Designing a nanobody against PqqD

The target is coenzyme PQQ synthesis protein D (PqqD) from Micromonosporaceae: MSEQQTTHRVDRARVVWRQTGQEIVVLDTVGAVYYGLDRSGALLWELLVTGTPESELVARLVRDAPVDPAQARKDVHTFLTELRRHGLLEPV

The starting nanobody, numbered sequentially along its chain: QVQLVESGGGPVEAGGSLRLSCAASGRTSSISFMAWFRQAPGKEREFLSVLLRNGETLSIADSVKGRFTMSRDPAKITVYLQMNGLKPEDTAVYYCAALRMVPLTPLESAESFSDWGQGTQVTVSS

Folding the sequences together gives this model.
């Protein structure tokens, strides 16, 4: 049986963003709220712009942060949870 | 660890001006964003402005737009708040804050900032 994964994607109709140094600044144009993404958040955000499964986000942190896989899974879960809590991702 | 020290507060007559400073020291290379907040007696801390690492003002509260101007000295990691046209309702303790090592955070909420100065009192008399 093949594994199914949700594709997570930035809500491009709602947000705009720009790079500033190694960080990203996101504006929620509906809520009129600015968010900051640090270096690790910016790495993940770039994958989320085009749409990505959670496993790809984890792989990116293991490779480029770097962190061990168990910590990467926790960090990605927390990050995705916060993005959804703030309404920054497309609904699944 | 980062230490923040505000200075430049004091009494001022309505219509007057003050310039606040916030000096950062310690591990300042880890600071991503810096902000100014204020707290009037009996009120929650109010967001005023947030600055990018390069000194650009990202956002400024409507209540002070046109009267307050922010700038940064990158060499000293010192942030300034120039306050013009001061009004009695500007009376508050003014705080500098810094954001570090945060993957995602609202930049205009006091809860987002990890390091705070002690504050400097501004008192505007009529």
């Amino acid at each position: 049986m093949s594994e199914q994964q949700t594709t997570h994607r930035v809500d491009r109709a709602r947000v705009v963003w720009r790079q500033t140094g190694q960080e990203i600044v996101v504006l929620d144009t509906v809520g009129a709220v600015y968010y900051g993404l640090d270096r690790s958040g910016a790495l993940l955000w770039e994958l989320l712009v085009t749409g990505t499964p959670e496993s790809e986000l984890v792989a990116r942190l293991v490779r480029d942060a770097p962190v061990d896989p168990a910590q990467a899974r926790k960090d990605v879960h927390t990050f995705l949870t916060e993005l959804r809590r703030h309404g920054l991702l497309e609904p699944v | 660890q980062v230490q923040l020290v505000e200075s430049g507060g004091g009494p001022v007559e309505a219509g007057g001006s003050l310039r606040l400073s916030c000096a950062a020291s310690g591990r300042t290379s880890s600071i991503s964003f810096m902000a100014w907040f204020r707290q009037a007696p009996g009120k929650e801390r109010e967001f005023l402005s947030v600055l990018l690492r390069n000194g650009e003002t990202l956002s400024i509260a409507d209540s002070v737009k046109g009267r307050f101007t922010m700038s940064r000295d990158p060499a000293k990691i010192t942030v300034y708040l120039q306050m013009n046209g001061l009004k009695p309702e500007d009376t508050a303790v003014y705080y500098c804050a810094a954001l570090r090592m945060v993957p995602l955070t609202p930049l205009e909420s006091a809860e987002s900032f990890s390091d705070w100065g002690q504050g400097t009192q501004v008192t505007v008399s009529s």

Every structure and every effect on binding described here is a computer prediction, not a measurement.

1. What does M101I do in the binder's CDR3? Computed binding goes down, and the edit is dropped. Met101 only grazes the target's Asp38, whereas isoleucine rests against Gly36, Leu37 and Asp38. However, the binder's Pro103 and Glu108 lose hydrogen bonds to the target backbone, which may outweigh the added packing.

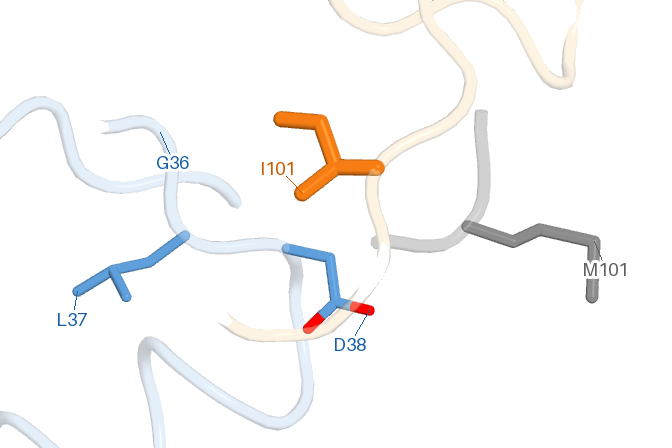
M101I beside the target's Gly36, Leu37 and Asp38, with the old side chain gray, the new one orange and target residues blue. These views use one predicted model apiece and draw its polar contacts as dashes; a bond that most other predictions lack is treated as absent in the text.

2. How does P106F, also in CDR3, fare? It is predicted to be very damaging. Phenylalanine keeps proline's contact with the target's Tyr35 and adds Val33, but the binder's Glu108 loses its hydrogen bond to the Tyr34 backbone. The bulky ring may shift the neighboring stretch of loop.

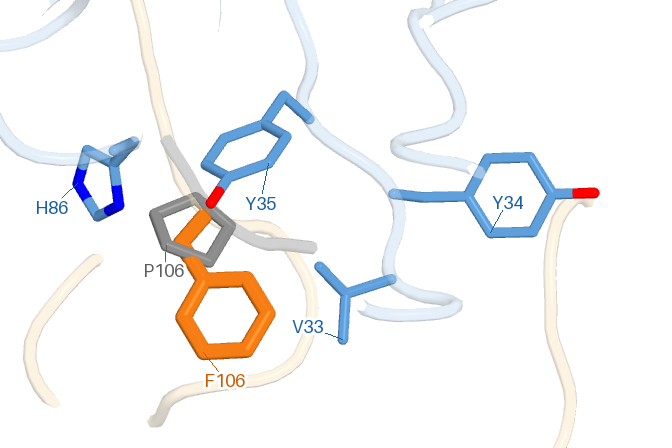
P106F with the target's Val33, Tyr34, Tyr35 and His86.

3. And L107M, one position along? Computed binding falls steeply. The binder's Leu107 lies against the target strand from Tyr34 to Gly36 and bonds to Tyr34, backbone to backbone. Methionine preserves this and reaches Val25, yet the bond from Glu108 disappears again. A compact, branched side chain may fit here better than a long, flexible one.

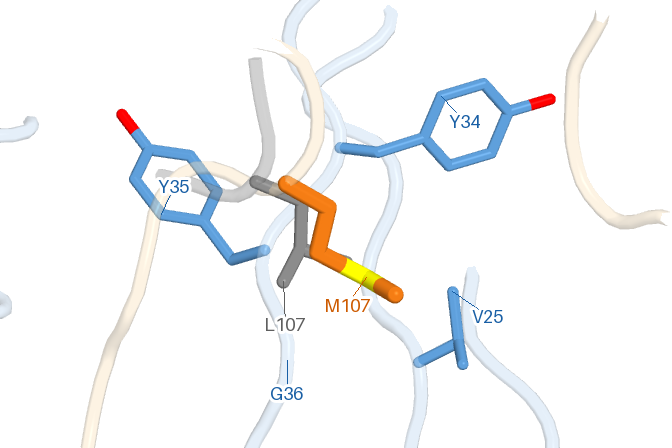
L107M with the target's Val25, Tyr34, Tyr35 and Gly36.

4. What happens when P103G, E108Q and F113Y enter CDR3 together? They are predicted to be advantageous, and this mutant becomes the best design so far. Glycine gives up proline's backbone bond to the target's Asp38 and its packing against Asp38 and Phe79, while the binder's Leu104 trades Phe79 for His86. Gln108 holds Tyr34 as glutamate did, and neither residue at 113 makes lasting contact. A more flexible loop may settle better, but no single edit can be credited.

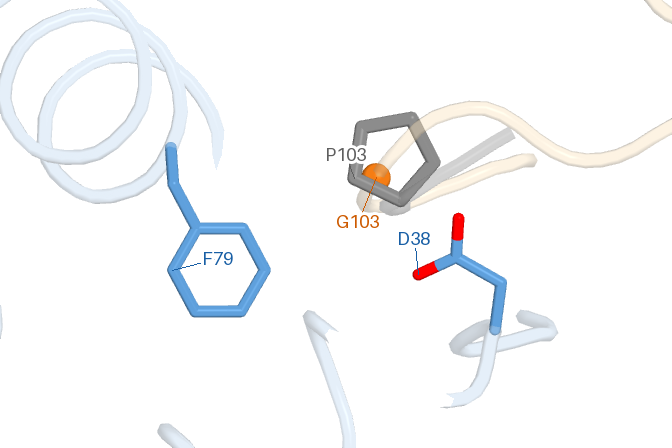
P103G with the target's Asp38 and Phe79.

5. What if G103S puts a small side chain at that position? Computed binding goes down, so the binder keeps Gly103. Both residues only brush the target's Gly36, Leu37 and Asp38, leaving the contacts with no explanation to offer. Glycine may permit a backbone shape that serine adopts less easily.

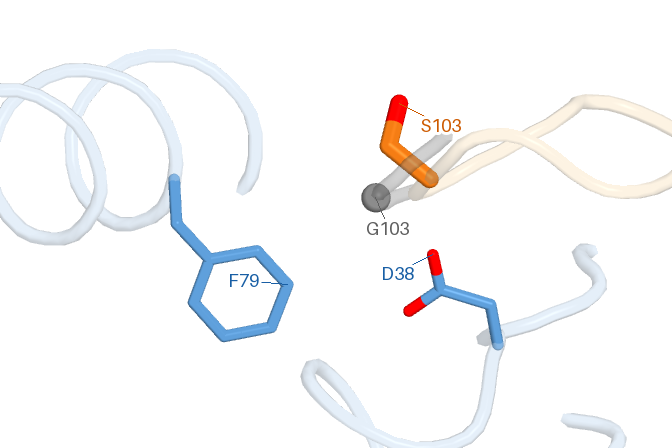
G103S with the target's Asp38 and Phe79.

6. How does the interface respond to L104F in CDR3? The edit is predicted to be damaging. The binder's Leu104 nestles among the target's Tyr35, Leu37 and Leu88 and the helix residues Glu82, Leu83 and His86. Phenylalanine keeps most of these neighbors but exchanges Leu37 for Phe79, suggesting that this largely hydrophobic pocket fits leucine better than a flat ring.

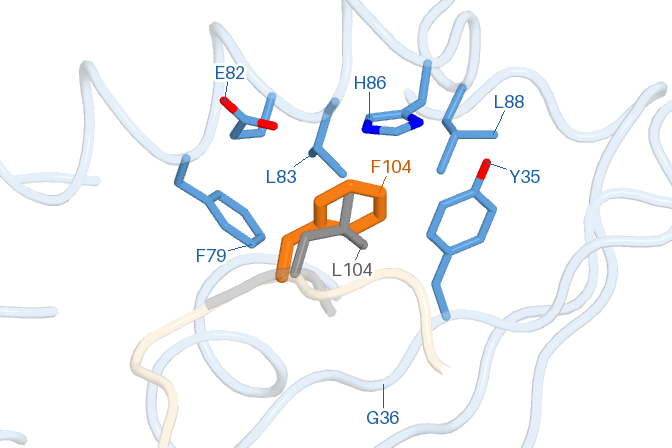
L104F among the target's Tyr35, Gly36, Phe79, Glu82, Leu83, His86 and Leu88.

7. What does R53V do in CDR2? It is predicted to be tolerated but is not carried forward. The salt bridge from the binder's Arg53 to the target's Glu23 goes, and valine finds no regular partner. New hydrogen bonds may compensate: the binder's Ser32 links to Glu23, Leu58 to Tyr34, and Gly103 to Asp38.

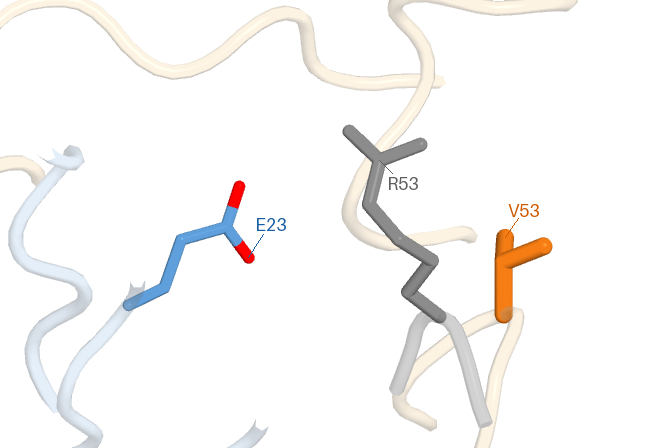
R53V with the target's Glu23.

8. What about L58V and S59A in CDR2, with L107I in CDR3? Computed binding hardly moves, and the best design so far stands. Val58 loses the target's Val25 but gains a backbone hydrogen bond to Tyr34, and Ala59 touches Tyr34 as serine did. Ile107 lets go of Gly36 while keeping its backbone bond. All three still lean on Tyr34, which may be why the set is accepted.

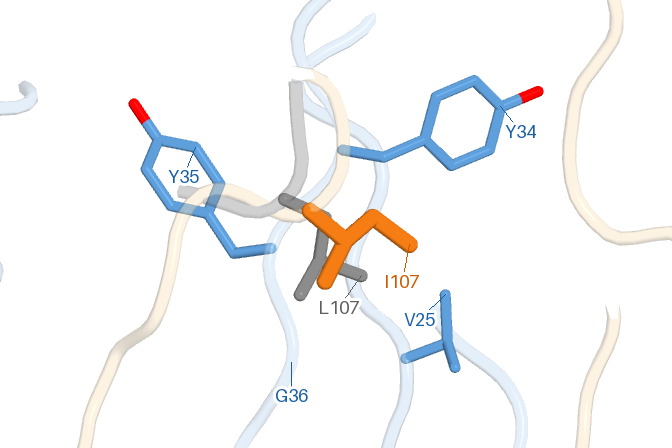
L107I with the target's Val25, Tyr34, Tyr35 and Gly36.

9. What follows when M101G removes a CDR3 side chain? Computed binding drops sharply. In the best design so far, Met101 lies against the target's Glu23, Gly36, Leu37 and Asp38, whereas glycine only skims Asp38. The binder's Arg53 gains some packing against Glu23, apparently too little to replace the lost hydrophobic bulk.

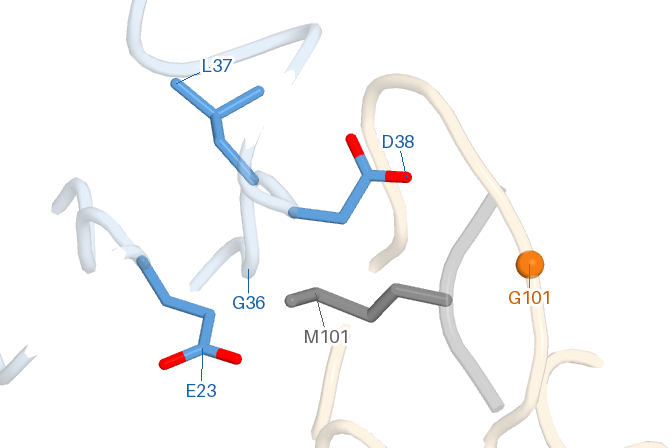
M101G with the target's Glu23, Gly36, Leu37 and Asp38.

10. How does T105Y play out in CDR3? It is predicted to be severely damaging. The backbone bond to the target's Gly36 survives, and the binder's Val102 gains contact with Asp38, but Met101 comes away from Gly36, Leu37 and Asp38. The large ring probably disturbs the loop's fit without adding contacts of its own.

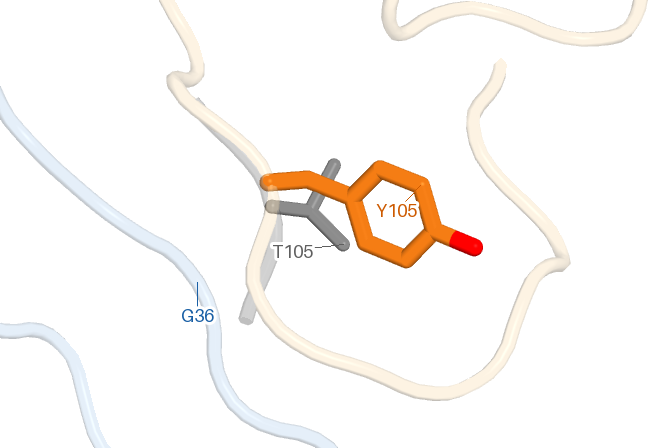
T105Y with the target's Gly36.

11. What does M101I do now that the binder carries Gly103, Gln108 and Tyr113? Computed binding goes up, giving a new best design so far. Isoleucine touches the same target residues as methionine: Glu23, Gly36, Leu37 and Asp38. The binder's Phe33 leaves Gly36, but Ser32 gains a hydrogen bond to Glu23 and Gly103 a backbone bond to Asp38. The edit that cost backbone bonds in the first mutant now adds one, so its value seems to depend on the surrounding loop.

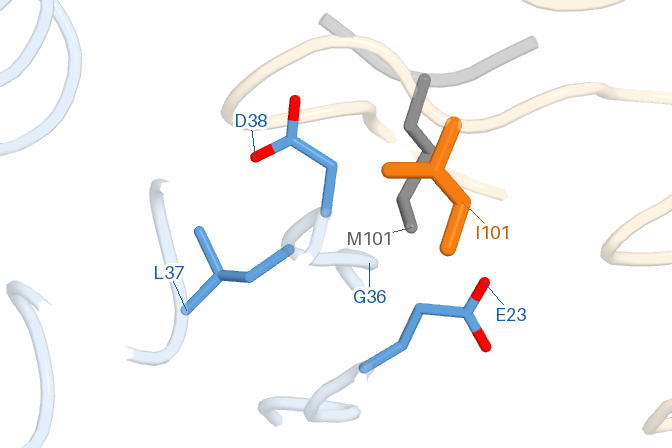
M101I with the target's Glu23, Gly36, Leu37 and Asp38.

12. What comes of P106R in CDR3? It is predicted to be tolerated, and the binder keeps proline. Arginine lies against the target's Tyr35 just as proline does. Its flexible chain may adapt where phenylalanine's ring could not, although those edits were made in different backgrounds.

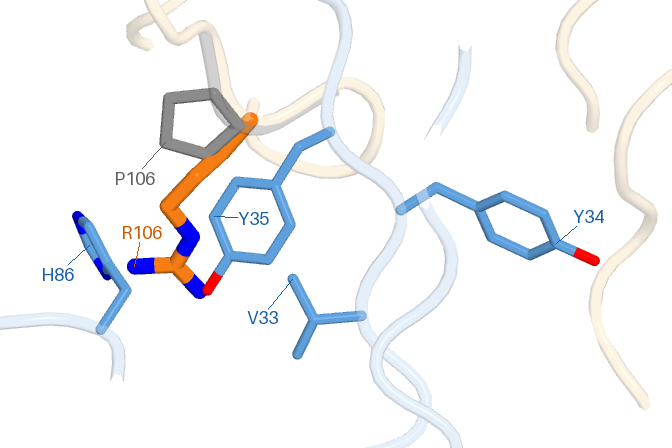
P106R with the target's Val33, Tyr34, Tyr35 and His86.

13. Does T57V in CDR2 make a difference? Computed binding is essentially unchanged, and the edit is set aside. Neither threonine nor the similarly shaped valine stays in contact with the target, so the hydroxyl probably matters little.

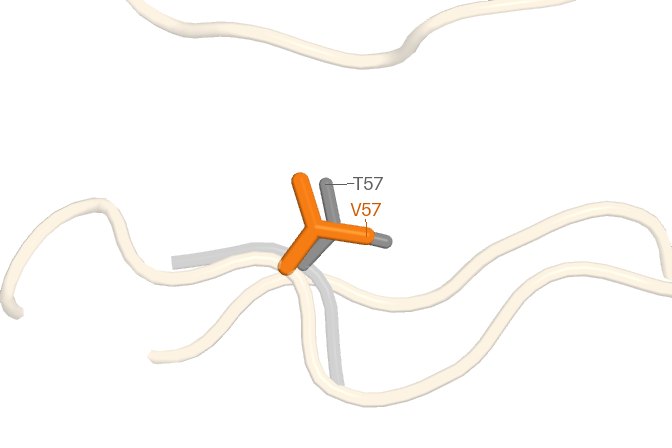
T57V, with no target residue near enough to draw.

14. What happens with I101A, T105L and L107P together in CDR3? The combination is predicted to be highly damaging, and the binder can no longer be placed reliably, so its new contacts are unknown. Alanine offers less bulk than Ile101, and proline lacks the amide hydrogen that Leu107 may use to pair with the target's Tyr34. Either could matter, as could replacing Thr105, but the effects cannot be separated.

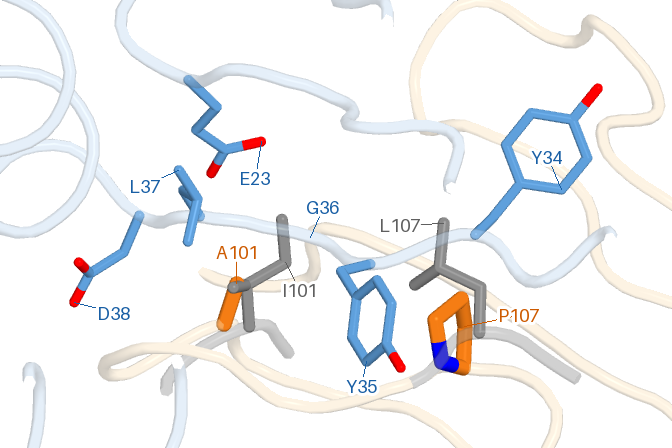
I101A and L107P with the target's Glu23 and Tyr34 through Asp38.

15. And L52I in CDR2, with I101D and L107I in CDR3? Computed binding goes far down. Ile52 meets the target's Thr20, where leucine only grazed Arg18 and Val25, and Ile107 retains Tyr34 alone. Asp101 loses isoleucine's packing and the binder's Gly103 its bonds to Asp38, despite new contacts from Phe33 and Val102. A negative charge near the target's Glu23 and Asp38 is a plausible cause, especially as L107I was tolerated in another combination, but no mutant isolates it.

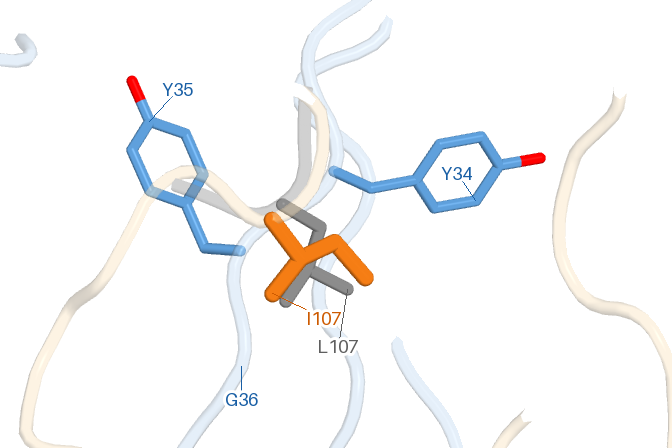
L107I with the target's Tyr34, Tyr35 and Gly36.

16. What does F33A do in CDR1? It is predicted to be advantageous, and the edit is kept. Alanine gives up phenylalanine's contact with the target's Val25, and the binder's Leu52 takes up that contact instead, while the Arg53 salt bridge to Glu23 is lost. Removing the ring may let CDR2 sit more comfortably against the target.

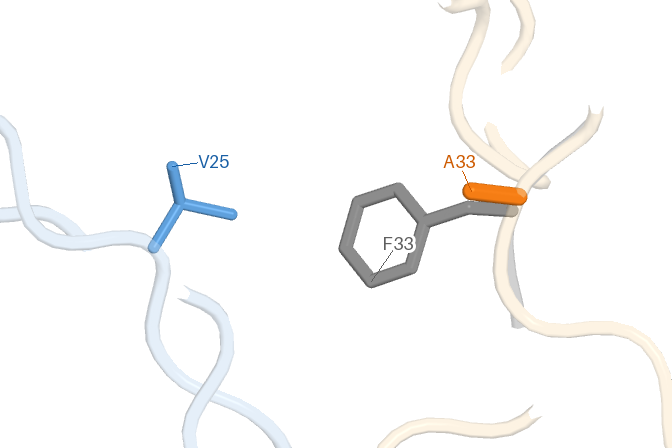
F33A with the target's Val25.

This last mutant is the best overall, carrying F33A, M101I, P103G, E108Q and F113Y. Its interface is modelled with confidence, and its computed binding is far better than at the start.

Its sequence is: QVQLVESGGGPVEAGGSLRLSCAASGRTSSISAMAWFRQAPGKEREFLSVLLRNGETLSIADSVKGRFTMSRDPAKITVYLQMNGLKPEDTAVYYCAALRIVGLTPLQSAESYSDWGQGTQVTVSS

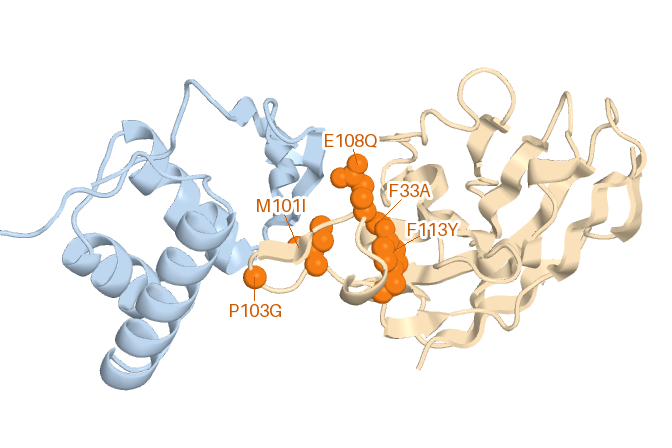
The final complex, with the target pale blue, the binder pale orange and side chains that differ from the start as orange spheres.

The predictions favor a binder whose CDR3 runs along the target from Tyr34 to Asp38, with backbone bonds from Leu107 to Tyr34, Thr105 to Gly36 and Gly103 to Asp38. They favor leucine at binder position 104, in the pocket between strand and helix, and a branched aliphatic residue at 107. Position 101 needs hydrophobic bulk, preferably isoleucine once Gly103, Gln108 and Tyr113 are present, and Gln108 supplies hydrogen bonds to the target backbone at Ala32 and Tyr34.

Outside CDR3, the favored design has a small residue at 33. Its Leu52 and Leu58 cover the target's Val25, Leu58 and Ser59 meet Tyr34, Glu56 pairs with Arg18, and Ser32 bonds to Glu23. The salt bridge from Arg53 appears dispensable.

The predictions disfavor the aromatic rings tried at binder positions 104 to 106, methionine at 107, serine at 103 and glycine at 101. Aspartate or alanine at 101, leucine at 105 and proline at 107 are suspect, though tested only in combinations. Against this target, extra side-chain contact is generally not predicted to pay when it costs hydrogen bonds to the backbone.